# Varying an antibody Fv against a DUF2170 protein

The target is a DUF2170 domain-containing protein. Its binding site is mostly helical, with a short loop, and has both nonpolar and charged side chains.

Target sequence: MSQTAWTVRTLKAALDDAPGRGADELTARVLEGAEPVLLVTMHWQGDLEIFVSVSDQQIAASTLLWPVDEQKDRHAFNEFLLKAQKLVPLSNFGISAVGERDYYELFGEISTTSPIEEILIELRTLAENAIDAASDLRASFVPAA

The binder is an antibody Fv, a pair of heavy and light variable domains.

Starting sequences: VH: QVQLQESGPGLVKPSETLSLTCTVSGFSVGSSNVHWVRQAPGKGLEWLGVIIHSGSTTYNTPFTSRLTISVDTSKNQFSLKLSSVTAADTAVYYCARRRMLALKHWGQGTLVTVSS VL: EIVLTQSPDFQSVTPKEKVTITCRASQSIGRFFHWYQQKPDQSPKLLIKHATVLDSGIPSRFSGSGSGTDFTLTINSLEAEDAATYYCQQSLSFPITFGQGTKLEIK

All structures and binding effects described here are computed, not measured. Binder residues carry the prefix H: or L: for the heavy or light chain, and target residues have no prefix. Numbering runs sequentially along each chain and follows no antibody scheme. Each round mutates the parent sequence, meaning the best design so far, and is judged against it.

## The target helix from Asn129 to Phe141

Round 1 tests H:R99Y in CDR-H3. With this mutation, predicted binding weakens sharply. H:Arg99 forms a hydrogen bond to Asn129 and a salt bridge with Asp132, whereas the tyrosine variant cannot be placed reliably on the target. Tyrosine has no positive charge to offer the aspartate, which may explain the loss.

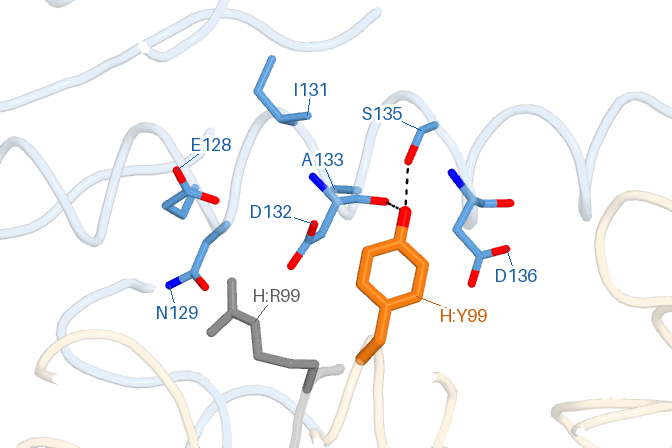
H:R99Y is shown near Glu128, Asn129 and Asp132, with the old side chain in gray, the new one in orange and target residues in blue. In every panel, a dashed line is a polar contact in that particular model; a bond that most other predictions lack is treated as absent in the text.

Round 2 makes L:K49N in the framework. Relative to the parent sequence, it greatly weakens the modelled association. L:Lys49 lies against Asp136 and pairs with its charge. The variant has no trustworthy structure, but a shorter, neutral asparagine could not keep that salt bridge. Even residues outside the CDRs can belong to an interface.

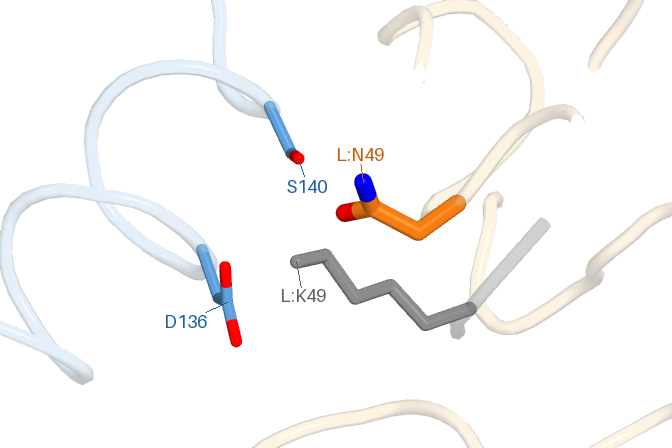
L:K49N is shown with Asp136 and Ser140.

In round 3, the sequence containing L:R31K in CDR-L1 is predicted to bind the target more tightly. Both arginine and lysine donate a hydrogen bond to the backbone of Ser140, but lysine also rests against Phe141. Elsewhere, H:Met100 gains contact with Asp136. The slimmer lysine may fit better beside the aromatic ring while keeping the same charge. L:R31K enters the parent sequence.

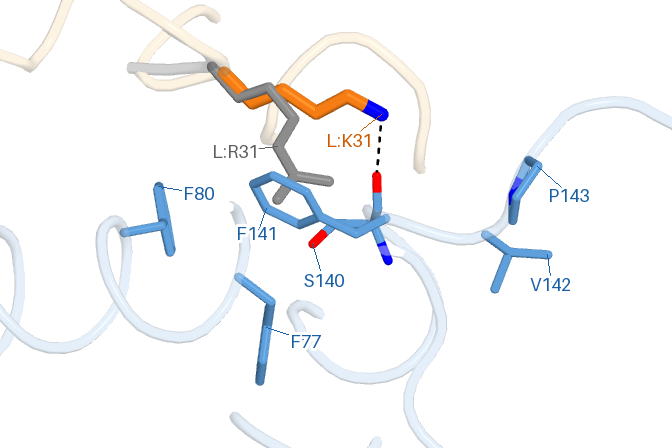
L:R31K is shown with Phe80, Ser140 and Phe141.

## The heavy-chain loops

In round 4, H:H53F in CDR-H2 is computed to be unfavorable for binding. Histidine and phenylalanine both sit against Pro89 and Leu90 in the target's loop, so the contacts do not explain the difference. H:His53 stays.

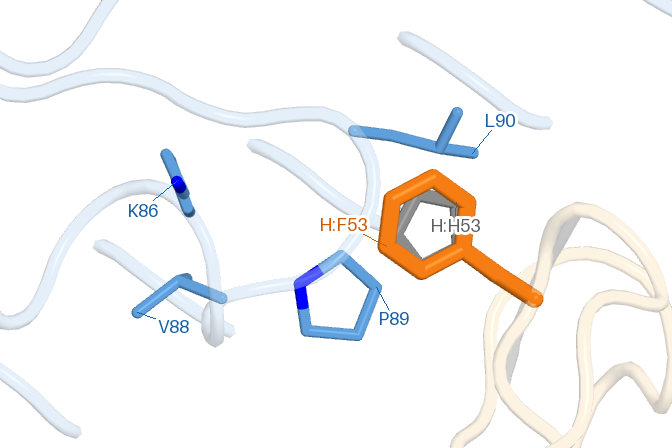
H:H53F is shown beside Val88, Pro89 and Leu90.

If we introduce H:S28R in round 5, we see looser predicted binding. In CDR-H1, H:Ser28 only grazes Ile121, and arginine makes fuller contact with it. However, the hydrogen bond from H:Ser31 to Thr125 disappears, and Glu128 loses its salt bridge with H:Arg97 and its packing with H:Arg99. The local gain seems to be outweighed by these losses, and the mutation is dropped.

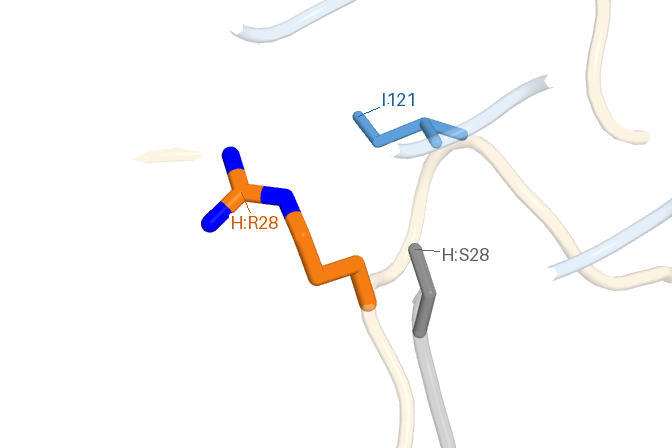
H:S28R is shown with Ile121.

Round 6 tests H:R99G, which the prediction marks as strongly affinity-reducing. In the current parent sequence, H:Arg99 lies along Glu128, forms salt bridges with Glu128 and Asp132, and hydrogen-bonds to Asn129. No dependable complex emerges with glycine. Since both a large aromatic residue and the smallest residue fare badly here, the likely requirement is arginine's combination of charge and reach.

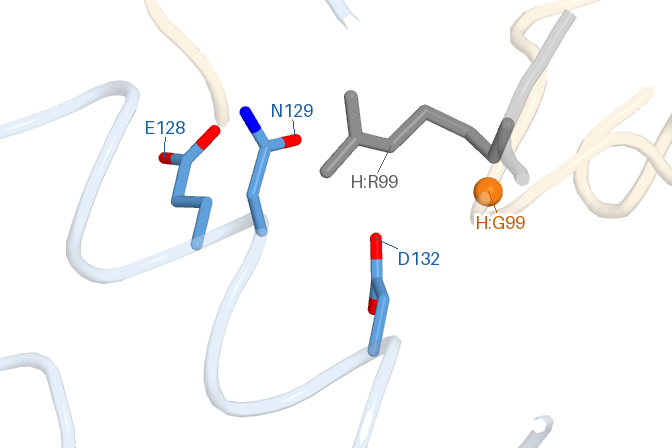
H:R99G is shown with Glu128, Asn129 and Asp132.

## The light-chain loops

Round 7 combines L:F32L in CDR-L1 with L:S91I in CDR-L3. With this pair, modelled binding weakens. L:Phe32 spans Phe80, Lys83 and Ala84, while leucine reaches only Phe80. Isoleucine meets Leu87 more fully than serine does, and L:Phe94 also gains contact there. Meanwhile, H:Arg99 loses its packing with Glu128 and its hydrogen bond to Asn129, and H:Met100 leaves Asp136. Losing the broad aromatic face is a plausible cause, but the two mutations are not tested apart. Neither is kept.

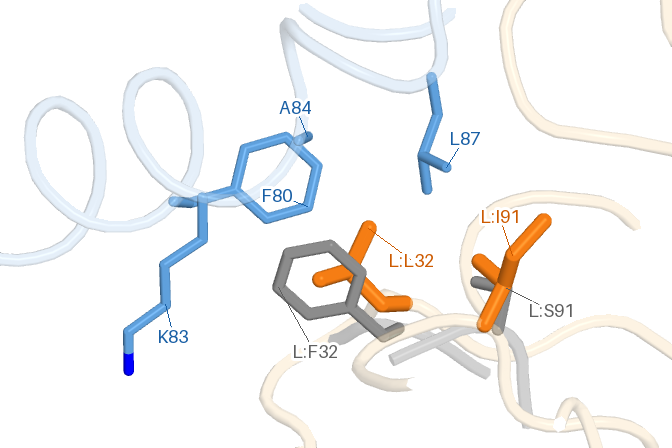
L:F32L and L:S91I are shown with Phe80, Lys83, Ala84 and Leu87.

Round 8 makes L:K31L. Relative to the parent sequence, the predicted association is far weaker. L:Lys31 bonds to the Ser140 backbone and leans on Phe141, while the leucine variant's placement is uncertain. Leucine could in principle pack against a ring, but its side chain cannot donate a hydrogen bond. This position appears to favor a long, positively charged donor, as both lysine and arginine are.

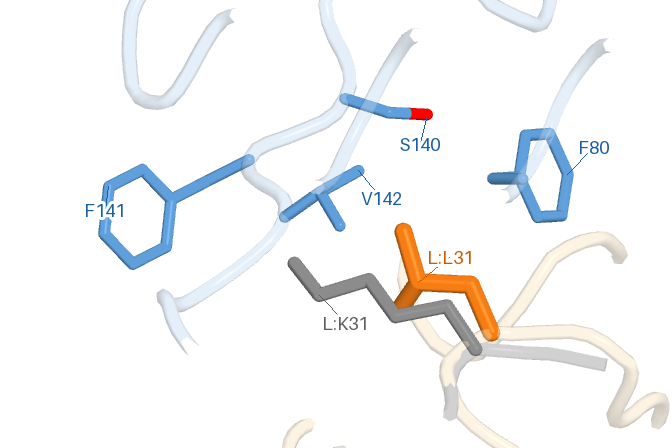
L:K31L is shown with Phe80, Ser140 and Phe141.

## Around Leu87 and the adjoining loop

In round 9, the sequence containing H:G30Y and H:R97L is expected to bind much more loosely. H:Gly30 in CDR-H1 just brushes Leu90, and H:Arg97 in CDR-H3 forms a salt bridge with Glu128. The variant gives no reliable geometry to inspect. Tyrosine might crowd a spot suited to glycine, and leucine cannot pair with glutamate, so either or both could be responsible.

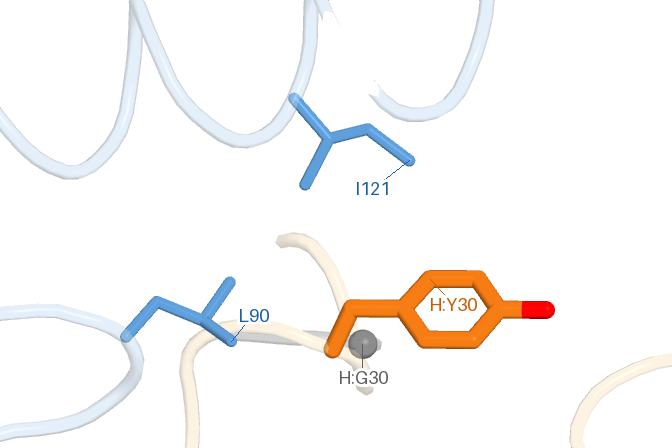
H:G30Y is shown with Leu90 and Ile121.

In round 10, H:H53Y is predicted to be roughly neutral for binding. Tyrosine covers Pro89 and Leu90 as histidine does, although H:Met100 loses contact with Leu137. Histidine and tyrosine both have a polar group that phenylalanine lacks, which could account for their ranking, but no specific contact supports this. The parent sequence keeps histidine.

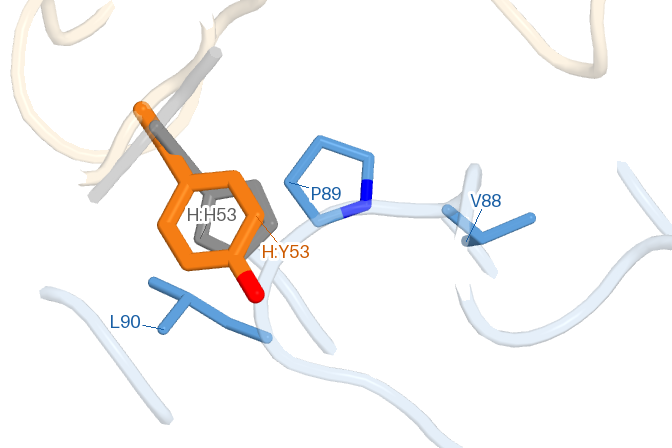
H:H53Y is shown with Val88, Pro89 and Leu90.

If we introduce H:L101Y in round 11, computed binding becomes far looser. H:Leu101 in CDR-H3 makes a nonpolar contact with Leu87. How the tyrosine variant would sit is unresolved, but its larger, rigid ring and polar tip may be hard to accommodate where leucine fits.

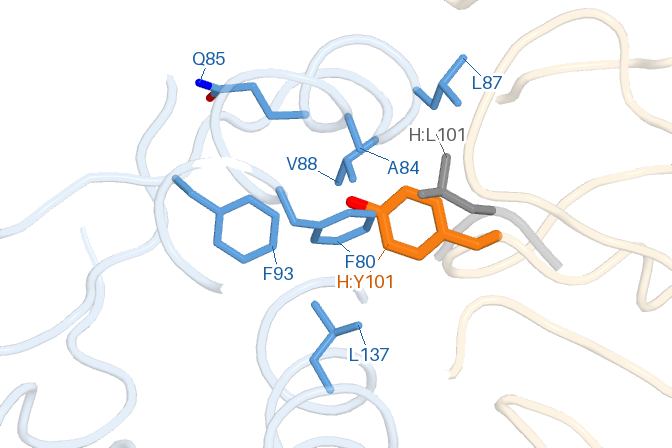
H:L101Y is shown among Phe80, Ala84, Leu87, Val88 and Leu137.

Round 12 tests H:R98Q in CDR-H3, and the prediction marks it as strongly affinity-enhancing. Glutamine keeps the hydrogen bond that arginine makes to the backbone of Leu87, and L:Phe94 now settles against that same leucine. These modest changes do not fully explain so large a gain. One possibility is that a neutral amide satisfies the backbone without the cost of burying a charge beside a hydrophobic residue. H:R98Q joins L:R31K in the parent sequence.

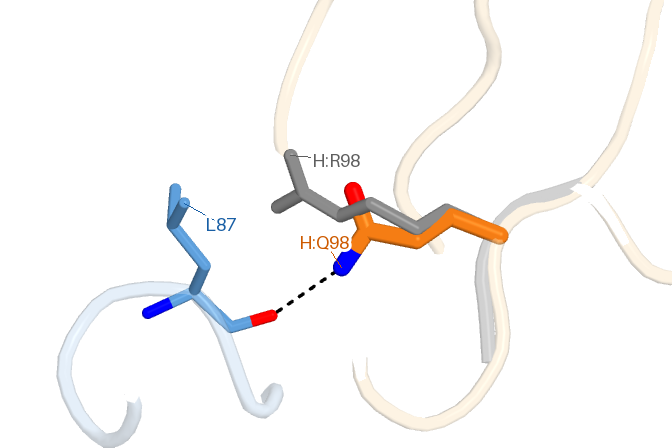
H:R98Q is shown with Leu87.

Round 13 pairs H:L101V with L:F94Y in CDR-L3. With these mutations, predicted binding weakens. H:Leu101 touches Ala84 and Leu87, whereas the shorter valine keeps only Leu87. L:Phe94 lies against Leu87, but tyrosine hardly reaches it. The hydrogen bond from H:Ser31 to Thr125 and the contact of H:Met100 with Asp136 are also lost. Poorer nonpolar packing is a reasonable explanation, though neither mutation can be singled out. Both are set aside.

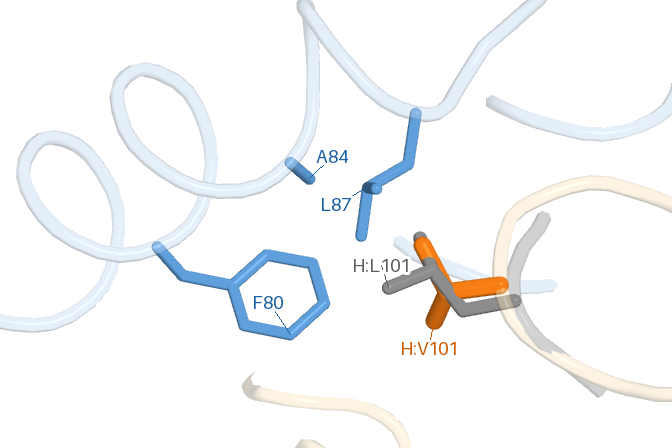
H:L101V is shown with Phe80, Ala84 and Leu87.

## CDR-H1 and the helix around Ile121

Round 14 combines H:S28D and H:S31G. Relative to the parent sequence, they strengthen the modelled association. Where H:Ser28 only skims Ile121, aspartate presses against it and forms a salt bridge with Arg124. Glycine gives up the packing of H:Ser31 against Leu90 and Thr125, along with the hydrogen bond to Thr125, leaving faint contacts with Pro89, Leu90, Ile121 and Thr125. H:Met100 also loses contact with Ala133. The new charge pair may outweigh these losses, or glycine may help the loop adjust. The credit belongs to the pair, and both are carried forward.

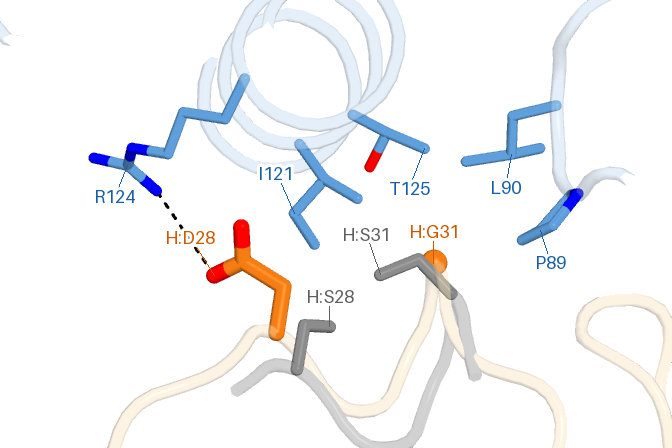
H:S28D and H:S31G are shown with Pro89, Leu90, Ile121, Arg124 and Thr125.

In round 15, the sequence containing H:D28W is predicted to bind more loosely. Tryptophan still contacts Ile121, and H:Met100 regains Ala133, but the salt bridge with Arg124 is gone. Arginine and tryptophan both reach Ile121 from this position, yet each ranks below its own parent sequence. This suggests that complementing the charge of Arg124 is worth more than adding bulk. H:Asp28 stays.

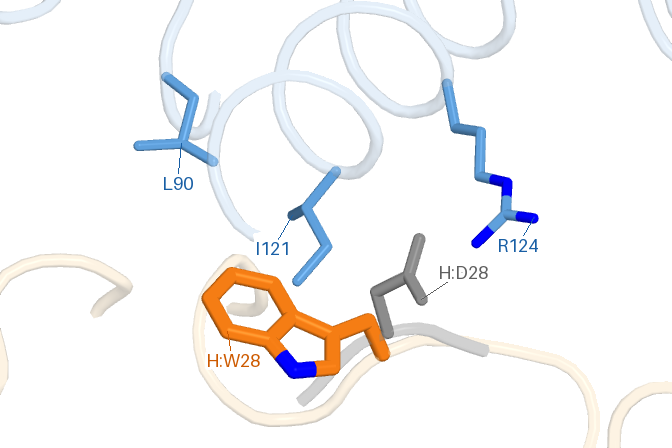
H:D28W is shown with Leu90, Ile121 and Arg124.

## The whole interface

The best design overall comes from round 14 and carries H:S28D, H:S31G, H:R98Q and L:R31K. Its predicted binding is far better than that of the starting design, and its interface is modelled with confidence.

Final sequences: VH: QVQLQESGPGLVKPSETLSLTCTVSGFDVGGSNVHWVRQAPGKGLEWLGVIIHSGSTTYNTPFTSRLTISVDTSKNQFSLKLSSVTAADTAVYYCARQRMLALKHWGQGTLVTVSS VL: EIVLTQSPDFQSVTPKEKVTITCRASQSIGKFFHWYQQKPDQSPKLLIKHATVLDSGIPSRFSGSGSGTDFTLTINSLEAEDAATYYCQQSLSFPITFGQGTKLEIK

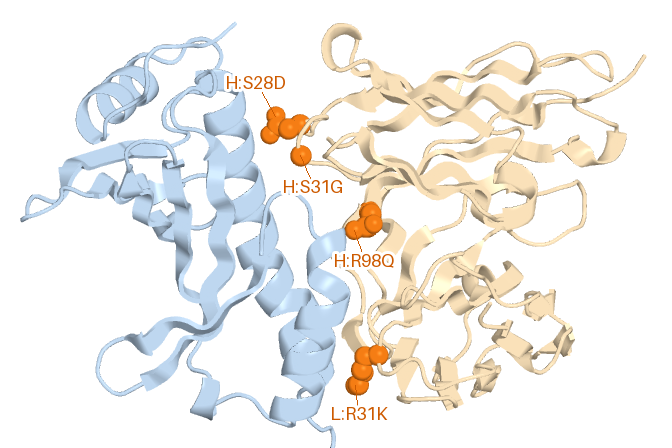
The final complex is shown with the target in pale blue, the binder in pale orange and the side chains that differ from the start as orange spheres.

Along the target's charged helical face, the predictions favor complementary charges: H:Arg97 for Glu128, H:Arg99 for Asp132, L:Lys49 for Asp136, and H:Asp28, accompanied by H:Gly31, for Arg124. The target's backbone takes hydrogen-bond donors suited to their surroundings, with neutral H:Gln98 at Leu87 and charged L:Lys31 at Ser140. Both rank above arginine.

On the nonpolar surface from Phe80 to Leu90, the favored design keeps the rings of L:Phe32 and L:Phe94, the medium-sized H:Leu101, and a polar ring at H:His53, where tyrosine does about as well. H:Met100 spans the nonpolar and charged regions, although no round tests it.

The predictions argue against removing the positive charge of H:Arg99, L:Lys49 or L:Lys31, putting bulky side chains in place of H:Asp28 or H:Leu101, and replacing H:His53 with phenylalanine. They favor matched charges and a close fit over added bulk.